Target, a DUF2849 domain-containing protein from Pseudomonadota: MAQQNHGPQMLTANRLRDGDVLYRKGSGWVLALAEGDVYADQASADAALAAAQAETVRNEFVAPYLFEVRVANGVITPVKEREIIRAAGPTVRADLGKQAGMVNV

Starting nanobody (numbered sequentially, as is the target): QVQLQESGGGLVQAGGSLRLSCAASGSIDIIIVMGWYRQAPGKLRELVAAIAGGGRLYYADSVKGRFTISRDNAKNTVYLQMNSLKAEDTAVYYCNADAFINYRPYDYWGQGTQVTVSS

Here is the predicted structure of the unmutated complex.
């Protein structure tokens, strides 16, 4: 028995110019988790990862990796807290209190 | 290898303010997420605030409007500005960071800094 199943996965990376979170869609990237491709099996996930890793030589994004999601009723929910945080919008709470506008990312 | 060092905890009266700092050393340029968790005696550890690339922020409902997370990229440091402190904020506060190493993320934790809010 050689096959290992992790459930559905997605592929993420960070955009090089500003560090923003990217999600793989086709041979490109989108900014919203909900628009990204979900790989139902390990072979398709691994192939997408390998392709993205080869593309890092173009210096457009860094740190591609796979992460697990749950898909229920058309809603994609990451399994790990790190990925939930990364999927959040960039301005959530940035303007609260007197410290608003001091965020540098 | 990433190492995290917290500072800025202490004793403060209710309504007061504290600023926590977490200085990261090592391969900081590939930090995926940095943030703060807290754990009070007898309670589960909870995520308080976090910051990711592109200005992506998270705050727990219990701290919204009172706490602000920020990052100084020049110093590889994240801050948690804690205003209008309440007794319920008393806890050990832990810096947490996920760093990309060997094609996958790994998480790192600071040792914790005590915050005590007295009435």
């Amino acid at each position: 028995m050689a096959q290992q199943n992790h459930g559905p996965q997605m592929l993420t990376a960070n955009r090089l110019r500003d560090g923003d979170v990217l999600y793989r869609k086709g041979s490109g990237w989108v900014l919203a988790l909900a628009e990204g491709d979900v790989y139902a099996d390990q072979a398709s996930a691994d192939a997408a990862l390998a392709a993205a890793q080869a593309e890092t030589v173009r210096n457009e994004f860094v740190a591609p990796y796979l992460f697990e999601v749950r898909v229920a009723n058309g809603v994609i929910t990451p399994v790990k807290e790190r990925e939930i945080i990364r999927a959040a919008g960039p301005t959530v709470r940035a303007d609260l209190g007197k410290q608003a506008g001091m965020v540098n990312v | 290898q990433v190492q995290l060092q917290e500072s800025g905890g202490g004793l403060v009266q209710a309504g007061g303010s504290l600023r926590l700092s977490c200085a990261a050393s090592g391969s900081i340029d590939i930090i995926i997420v940095m943030g703060w968790y807290r754990q009070a005696p007898g309670k589960l550890r909870e995520l308080v605030a976090a910051i990711a690339g592109g200005g992506r922020l998270y705050y727990a409902d219990s701290v919204k409007g009172r706490f602000t997370i920020s990052r100084d990229n020049a110093k590889n440091t994240v801050y948690l500005q804690m205003n209008s402190l309440k007794a319920e904020d008393t806890a050990v506060y832990y810096c947490n960071a996920d760093a990309f190493i060997n094609y996958r993320p790994y998480d790192y934790w600071g040792q914790g800094t005590q915050v005590t809010v007295s009435s």

Every structure and outcome here is a computed prediction, and none is a laboratory measurement.

## Design 1: F100->H

F100->H is strongly disfavored by the calculation. In the starting nanobody, F100 of CDR3 lies against target residues A63, P64 and Y65. Histidine is smaller and more polar, and with it the complex cannot be modelled reliably. The phenyl ring may supply hydrophobic contact that this particular sequence cannot spare. The starting design remains the incumbent.

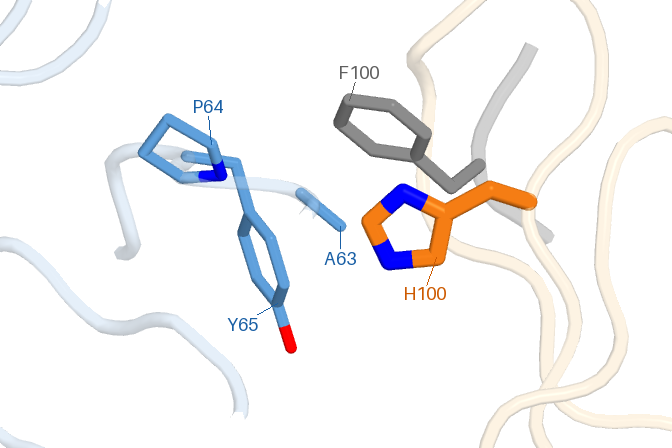
F100->H beside target A63, P64 and Y65, with the old side chain in gray, the new one in orange and target residues in blue. Each close-up shows one of several predicted models, with close polar atoms joined by dashes; a bond that most other predictions lack is treated as absent in the text.

## Design 2: G53->L

G53->L is predicted to weaken binding greatly. G53, in CDR2, only grazes target G19, D20 and V21, and the leucine variant finds no dependable binding mode. A bulky side chain may lack room in the starting arrangement, or the loop may rely there on glycine's flexibility.

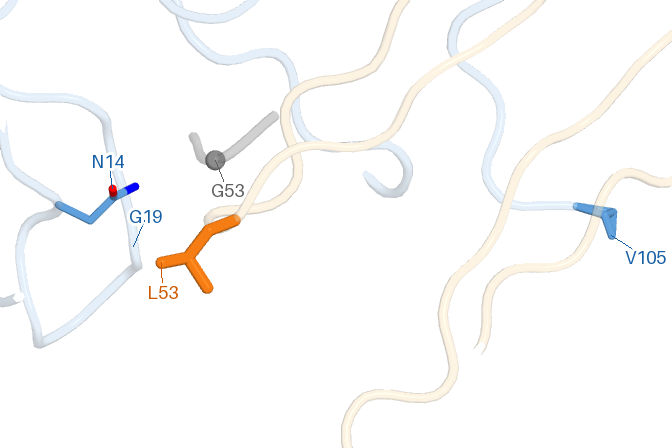
G53->L with target N14, G19 and V105.

## Design 3: I32->F/R56->Y/L57->Y

The calculation strongly disfavors I32->F/R56->Y/L57->Y. In the incumbent, I32 of CDR1 rests on target Y65, R82 and R86, and L57 of CDR2 on target V92. Binder R56 forms a salt bridge with target D20, contacts V21, R86 and P90, and hydrogen-bonds to the backbone of L31, R86, A87 and A88. Tyrosine could hardly reproduce that network, but with no trustworthy model of the variant, no single replacement can be blamed.

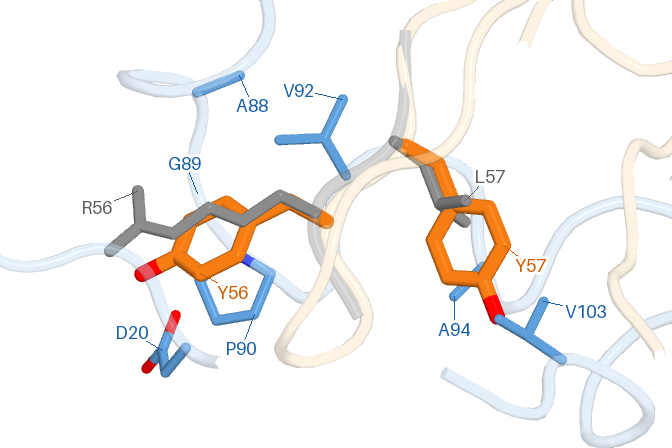
R56->Y/L57->Y laid onto the incumbent's pose, near target D20, P90, V92 and A94.

## Design 4: G55->L/F100->L/Y103->I

Predicted binding is much weaker with G55->L/F100->L/Y103->I. Beforehand, G55 of CDR2 just brushes target T91, and Y103 of CDR3 brushes target Q53, P64 and Y65. The variant has no reliable placement. Removing the CDR3 aromatic rings from around target P64 and Y65 is one plausible cause, and stiffening CDR2 is another.

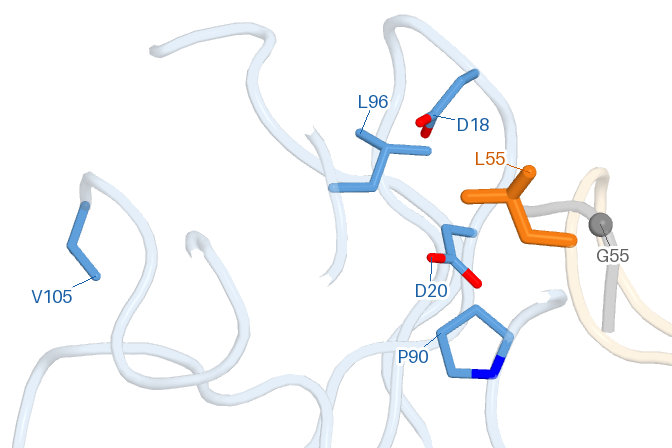
G55->L with target D18, D20, P90 and L96.

## Design 5: G54->N/R56->K/F100->L

G54->N/R56->K/F100->L is also heavily disfavored, and its position on the target is left unresolved. G54 of CDR2 had only marginal contact with target D18, G19 and D20. Lysine keeps the charge of binder R56 but lacks the guanidinium group that can donate hydrogen bonds in several directions. Because F100 also loses its ring, the cause remains ambiguous.

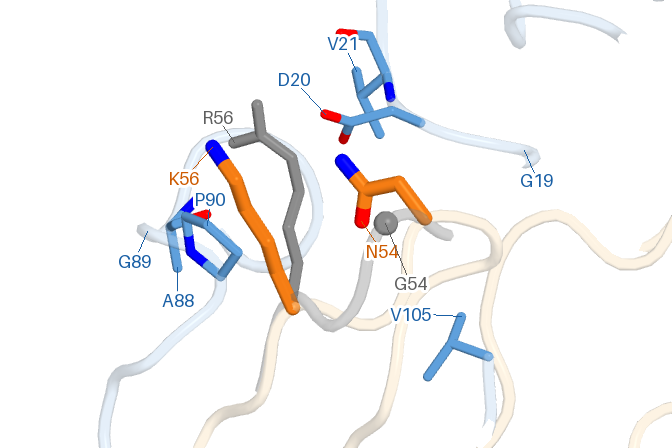
G54->N/R56->K laid onto the incumbent's pose, near target G19, D20, V21 and A88.

## Design 6: L57->I/F100->M/P105->V

With L57->I/F100->M/P105->V, the calculation points to far weaker binding. P105 of CDR3 had been seated against target Y65 and R82, and no credible complex emerges after the changes. All the new side chains are hydrophobic, so hydrophobicity alone seems insufficient. As in designs 4 and 5, position 100 is no longer aromatic, a suggestive pattern that these combinations do not isolate.

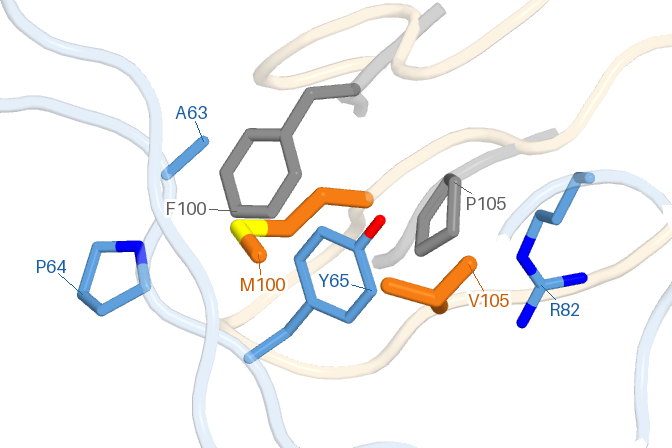
F100->M/P105->V with target A63, P64, Y65 and R82.

## Design 7: Y103->H

Y103->H leaves predicted binding essentially unchanged. The binder's tyrosine sits loosely by target Q53, P64 and Y65, and histidine keeps a light touch on Q53 and P64. So peripheral a ring presumably contributes little in either form. The starting design is still the incumbent.

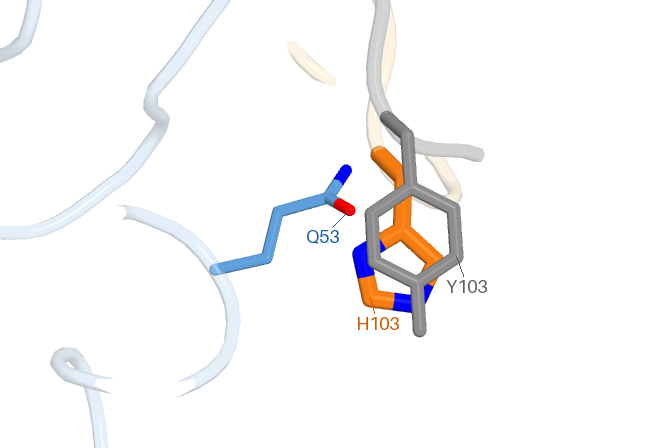
Y103->H beside target Q53.

## Design 8: I32->W

I32->W is disfavored by a wide margin. Isoleucine nestles among target Y65, R82 and R86, whereas the tryptophan variant cannot be placed with confidence. Together with the phenylalanine of design 3, this suggests a site shaped for a compact, branched side chain.

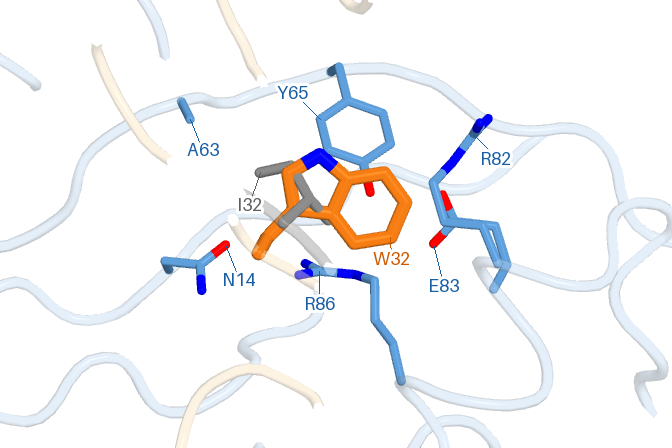
I32->W laid onto the incumbent's pose, near target Y65, R82, E83 and R86.

## Design 9: P105->V

P105->V is predicted to strengthen binding. Valine keeps proline's contacts with target Y65 and R82, and the differences appear elsewhere. Binder I30 now meets target V62, and binder Y103 settles onto Q53 and P64. In exchange, binder I32 loses target R82 and binder V33 loses I85.

Releasing proline's backbone constraint may let CDR3 seat better while keeping a small hydrophobic group against the target's tyrosine ring. The loss in design 6 therefore probably involved its other replacements. Design 9 becomes the incumbent.

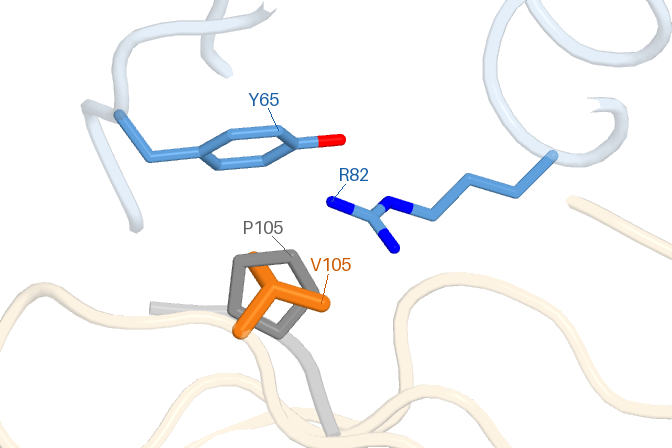
P105->V between target Y65 and R82.

## Design 10: A52->L/G53->L/F100->H

The calculation favors A52->L/G53->L/F100->H over the incumbent. The nanobody shifts on the target. In CDR2, A52 had only skimmed the target's helical residues I85 and R86, and L52 now presses against both. L53 trades glycine's faint contacts with target G19 and V21 for packing and a backbone hydrogen bond with N14. H100 retains target A63 and Y65, and hydrogen-bonds to the backbone of P64, which a phenylalanine side chain cannot do.

Elsewhere, binder R56 gives up its salt bridge with target D20 and gains a hydrogen bond to the I85 backbone. Binder Y103 reaches target L49, and binder D107 pairs with K80. Binder V33 loosens from target R82, and binder G54 loses a backbone hydrogen bond with G19.

G53->L and F100->H were each strongly disfavored alone in the starting sequence, so their effects appear to depend on context. The shifted pose may accommodate them, but no replacement can be credited individually. All are carried forward in the new incumbent.

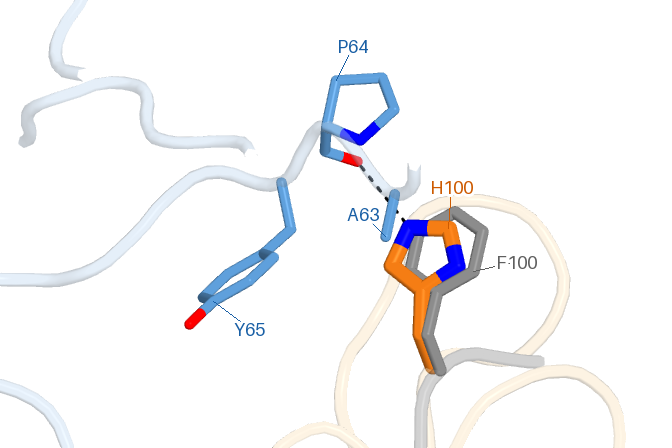
F100->H with target A63, P64 and Y65.

## Design 11: V33->I

The calculation is indifferent to V33->I. The longer CDR1 side chain turns a glancing contact with target R82 into proper packing, but the pose moves and binder D107 loses its salt bridge with target K80. The gain and loss may cancel, and design 10 stays the incumbent.

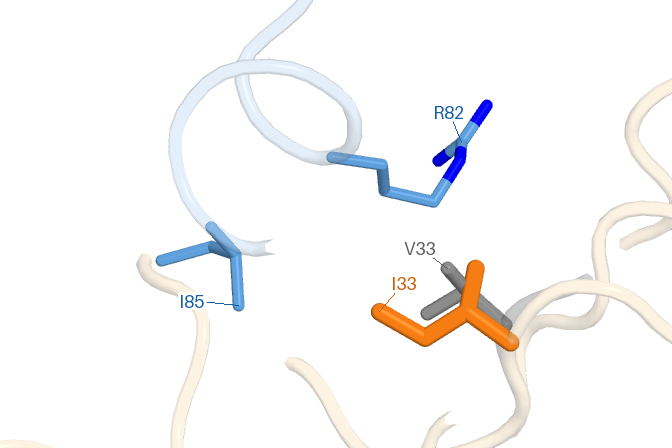
V33->I near target R82 and I85.

## Design 12: V33->I/L57->T/I101->R

V33->I/L57->T/I101->R makes no appreciable difference to predicted binding. I33 now lies against target R82 and I85. Binder positions 57 and 101 make no persistent target contact before or after, which probably explains why they accept polar residues. As the pose adjusts, binder H100 gains packing on target P64, while I32 leaves target R86, L52 leaves I85, and L53 loses its hydrogen bond to N14. The replacements are not kept.

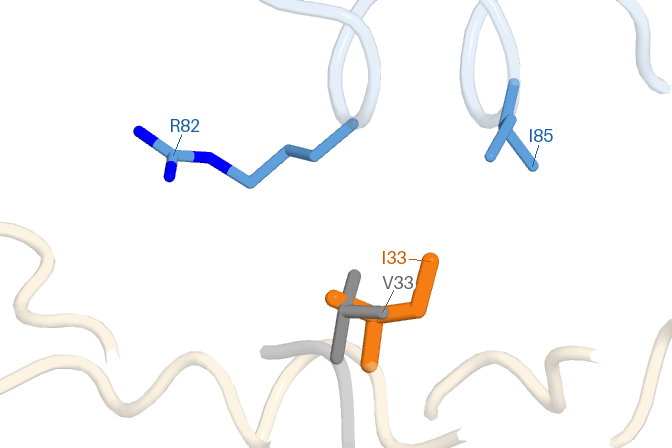
V33->I, as modelled in design 12, with target R82 and I85.

## Design 13: I32->M

I32->M is predicted to weaken binding sharply. The incumbent's isoleucine contacts target Y65 and R86, and the methionine variant yields no dependable complex. Methionine is hydrophobic and similar in volume, but unbranched and more flexible, so the site seems to select for shape as well as size.

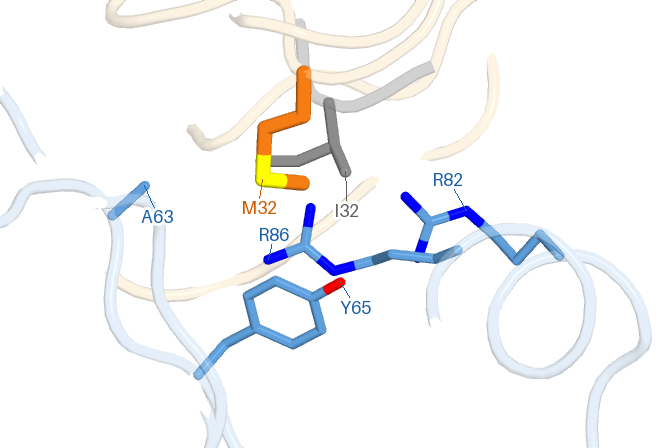
I32->M among target A63, Y65, R82 and R86.

## Design 14: L57->Y/D98->V/Y103->W

L57->Y/D98->V/Y103->W is neither favored nor disfavored. In a shifted pose, Y57 finds target A94 where leucine had no steady partner, and W103 keeps target Q53 and P64 while exchanging L49 for T56. V98, in CDR3, still lies against target R82 but forfeits aspartate's salt bridge. Binder V33 gains target R82 and binder H100 gains P64, while binder V105 loses R82. The salt bridge thus looks dispensable here, perhaps because new packing compensates. The incumbent stands.

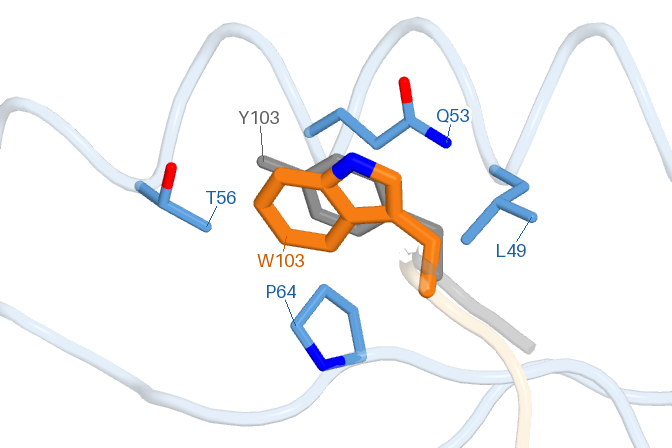
Y103->W with target L49, Q53, T56 and P64.

## Design 15: L52->E

The calculation strongly disfavors L52->E. Leucine covers target I85 and R86, and with glutamate no reliable binding mode is found. Although the target's arginine might seem a natural partner for an acid, the position has accepted only alanine and leucine. It probably faces a nonpolar surface where burying a charge is costly.

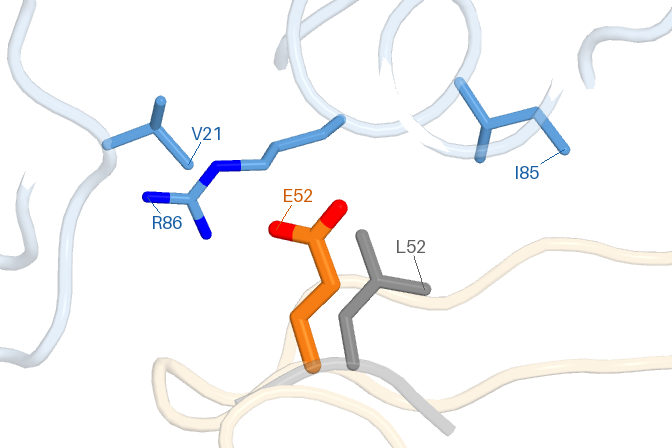
L52->E near target V21, I85 and R86.

## Design 16: I32->E/L53->T/V105->E

I32->E/L53->T/V105->E is expected to bind far more weakly, and no convincing complex is obtained. Binder I32 and V105 both rested on target Y65, alongside R86 and R82 respectively, while binder L53 engaged N14. Glutamates probably suit the tyrosine ring poorly despite the nearby arginines, though the contribution of each replacement is unknown.

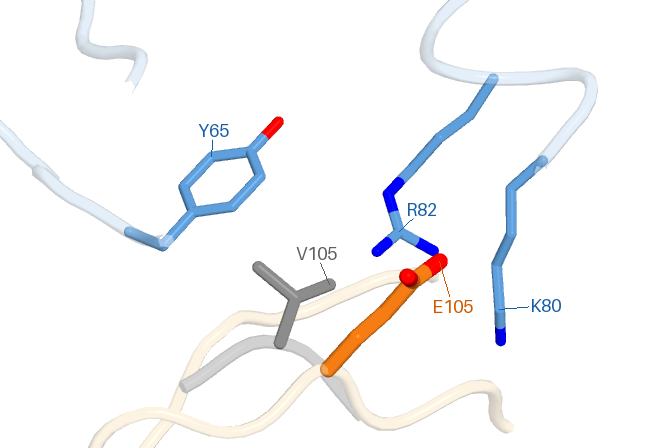
V105->E laid onto the incumbent's pose, near target Y65, K80 and R82.

## Design 17: D98->K

D98->K causes a large drop in predicted binding. Aspartate both contacts and ion-pairs with target R82, whereas the lysine variant cannot be positioned reliably. Since neutral valine was tolerated in design 14, repulsion from the arginine is a likelier explanation than loss of the salt bridge alone.

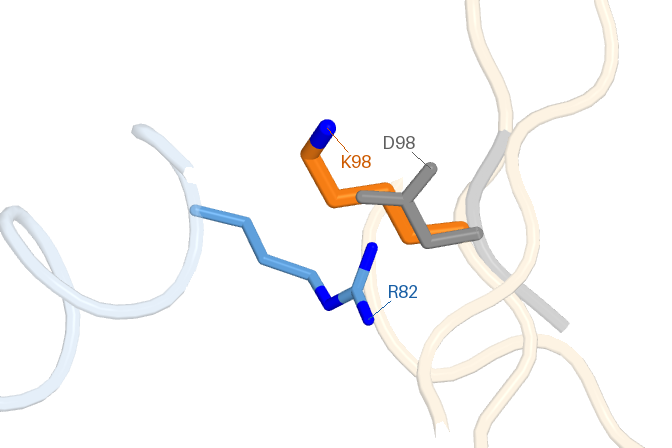
D98->K laid onto the incumbent's pose, beside target R82.

## Final design and target preferences

The best design overall is design 10, which carries A52->L/G53->L/F100->H/P105->V. It is predicted to bind much more strongly than the starting nanobody, and its interface is modelled with moderate confidence.

Final sequence: QVQLQESGGGLVQAGGSLRLSCAASGSIDIIIVMGWYRQAPGKLRELVAAILLGGRLYYADSVKGRFTISRDNAKNTVYLQMNSLKAEDTAVYYCNADAHINYRVYDYWGQGTQVTVSS

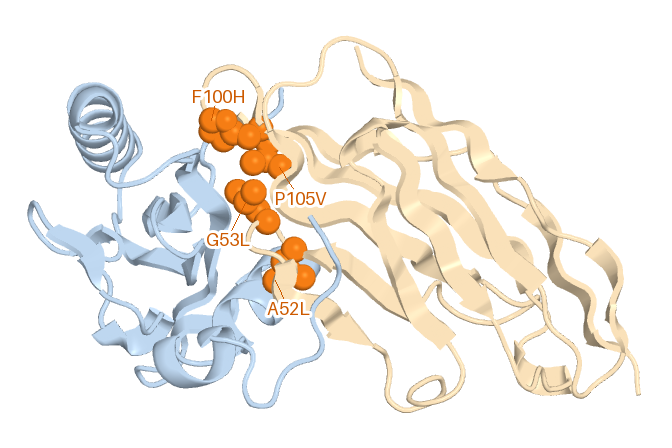
The final complex, with the target in pale blue, the binder in pale orange and side chains that differ from the start as orange spheres.

The predictions favor nonpolar cover for target Y65 and the helix bearing R82, I85 and R86. On the binder, this means isoleucine at 32, valine in preference to proline at 105, and leucine at 52, with L47 and Y58 also resting on target I85. Binder L53 against target N14 and H100 along target A63 to Y65 are favored only as part of the combination with L52 and V105.

Polar contacts complete the modelled interface. Binder R56 hydrogen-bonds to the target backbone, D98 pairs with target R82, and D107 with K80 and R82. Binder positions 33, 57 and 101 allow some variation, and 103 accepts other aromatic rings.

The calculations argue against replacing binder I32, even with methionine, against an acid at 52, and against a positive charge at 98. Variants that replace R56, make position 100 nonaromatic or put glutamate at 32 and 105 are also disfavored, although those changes were tested only in combinations.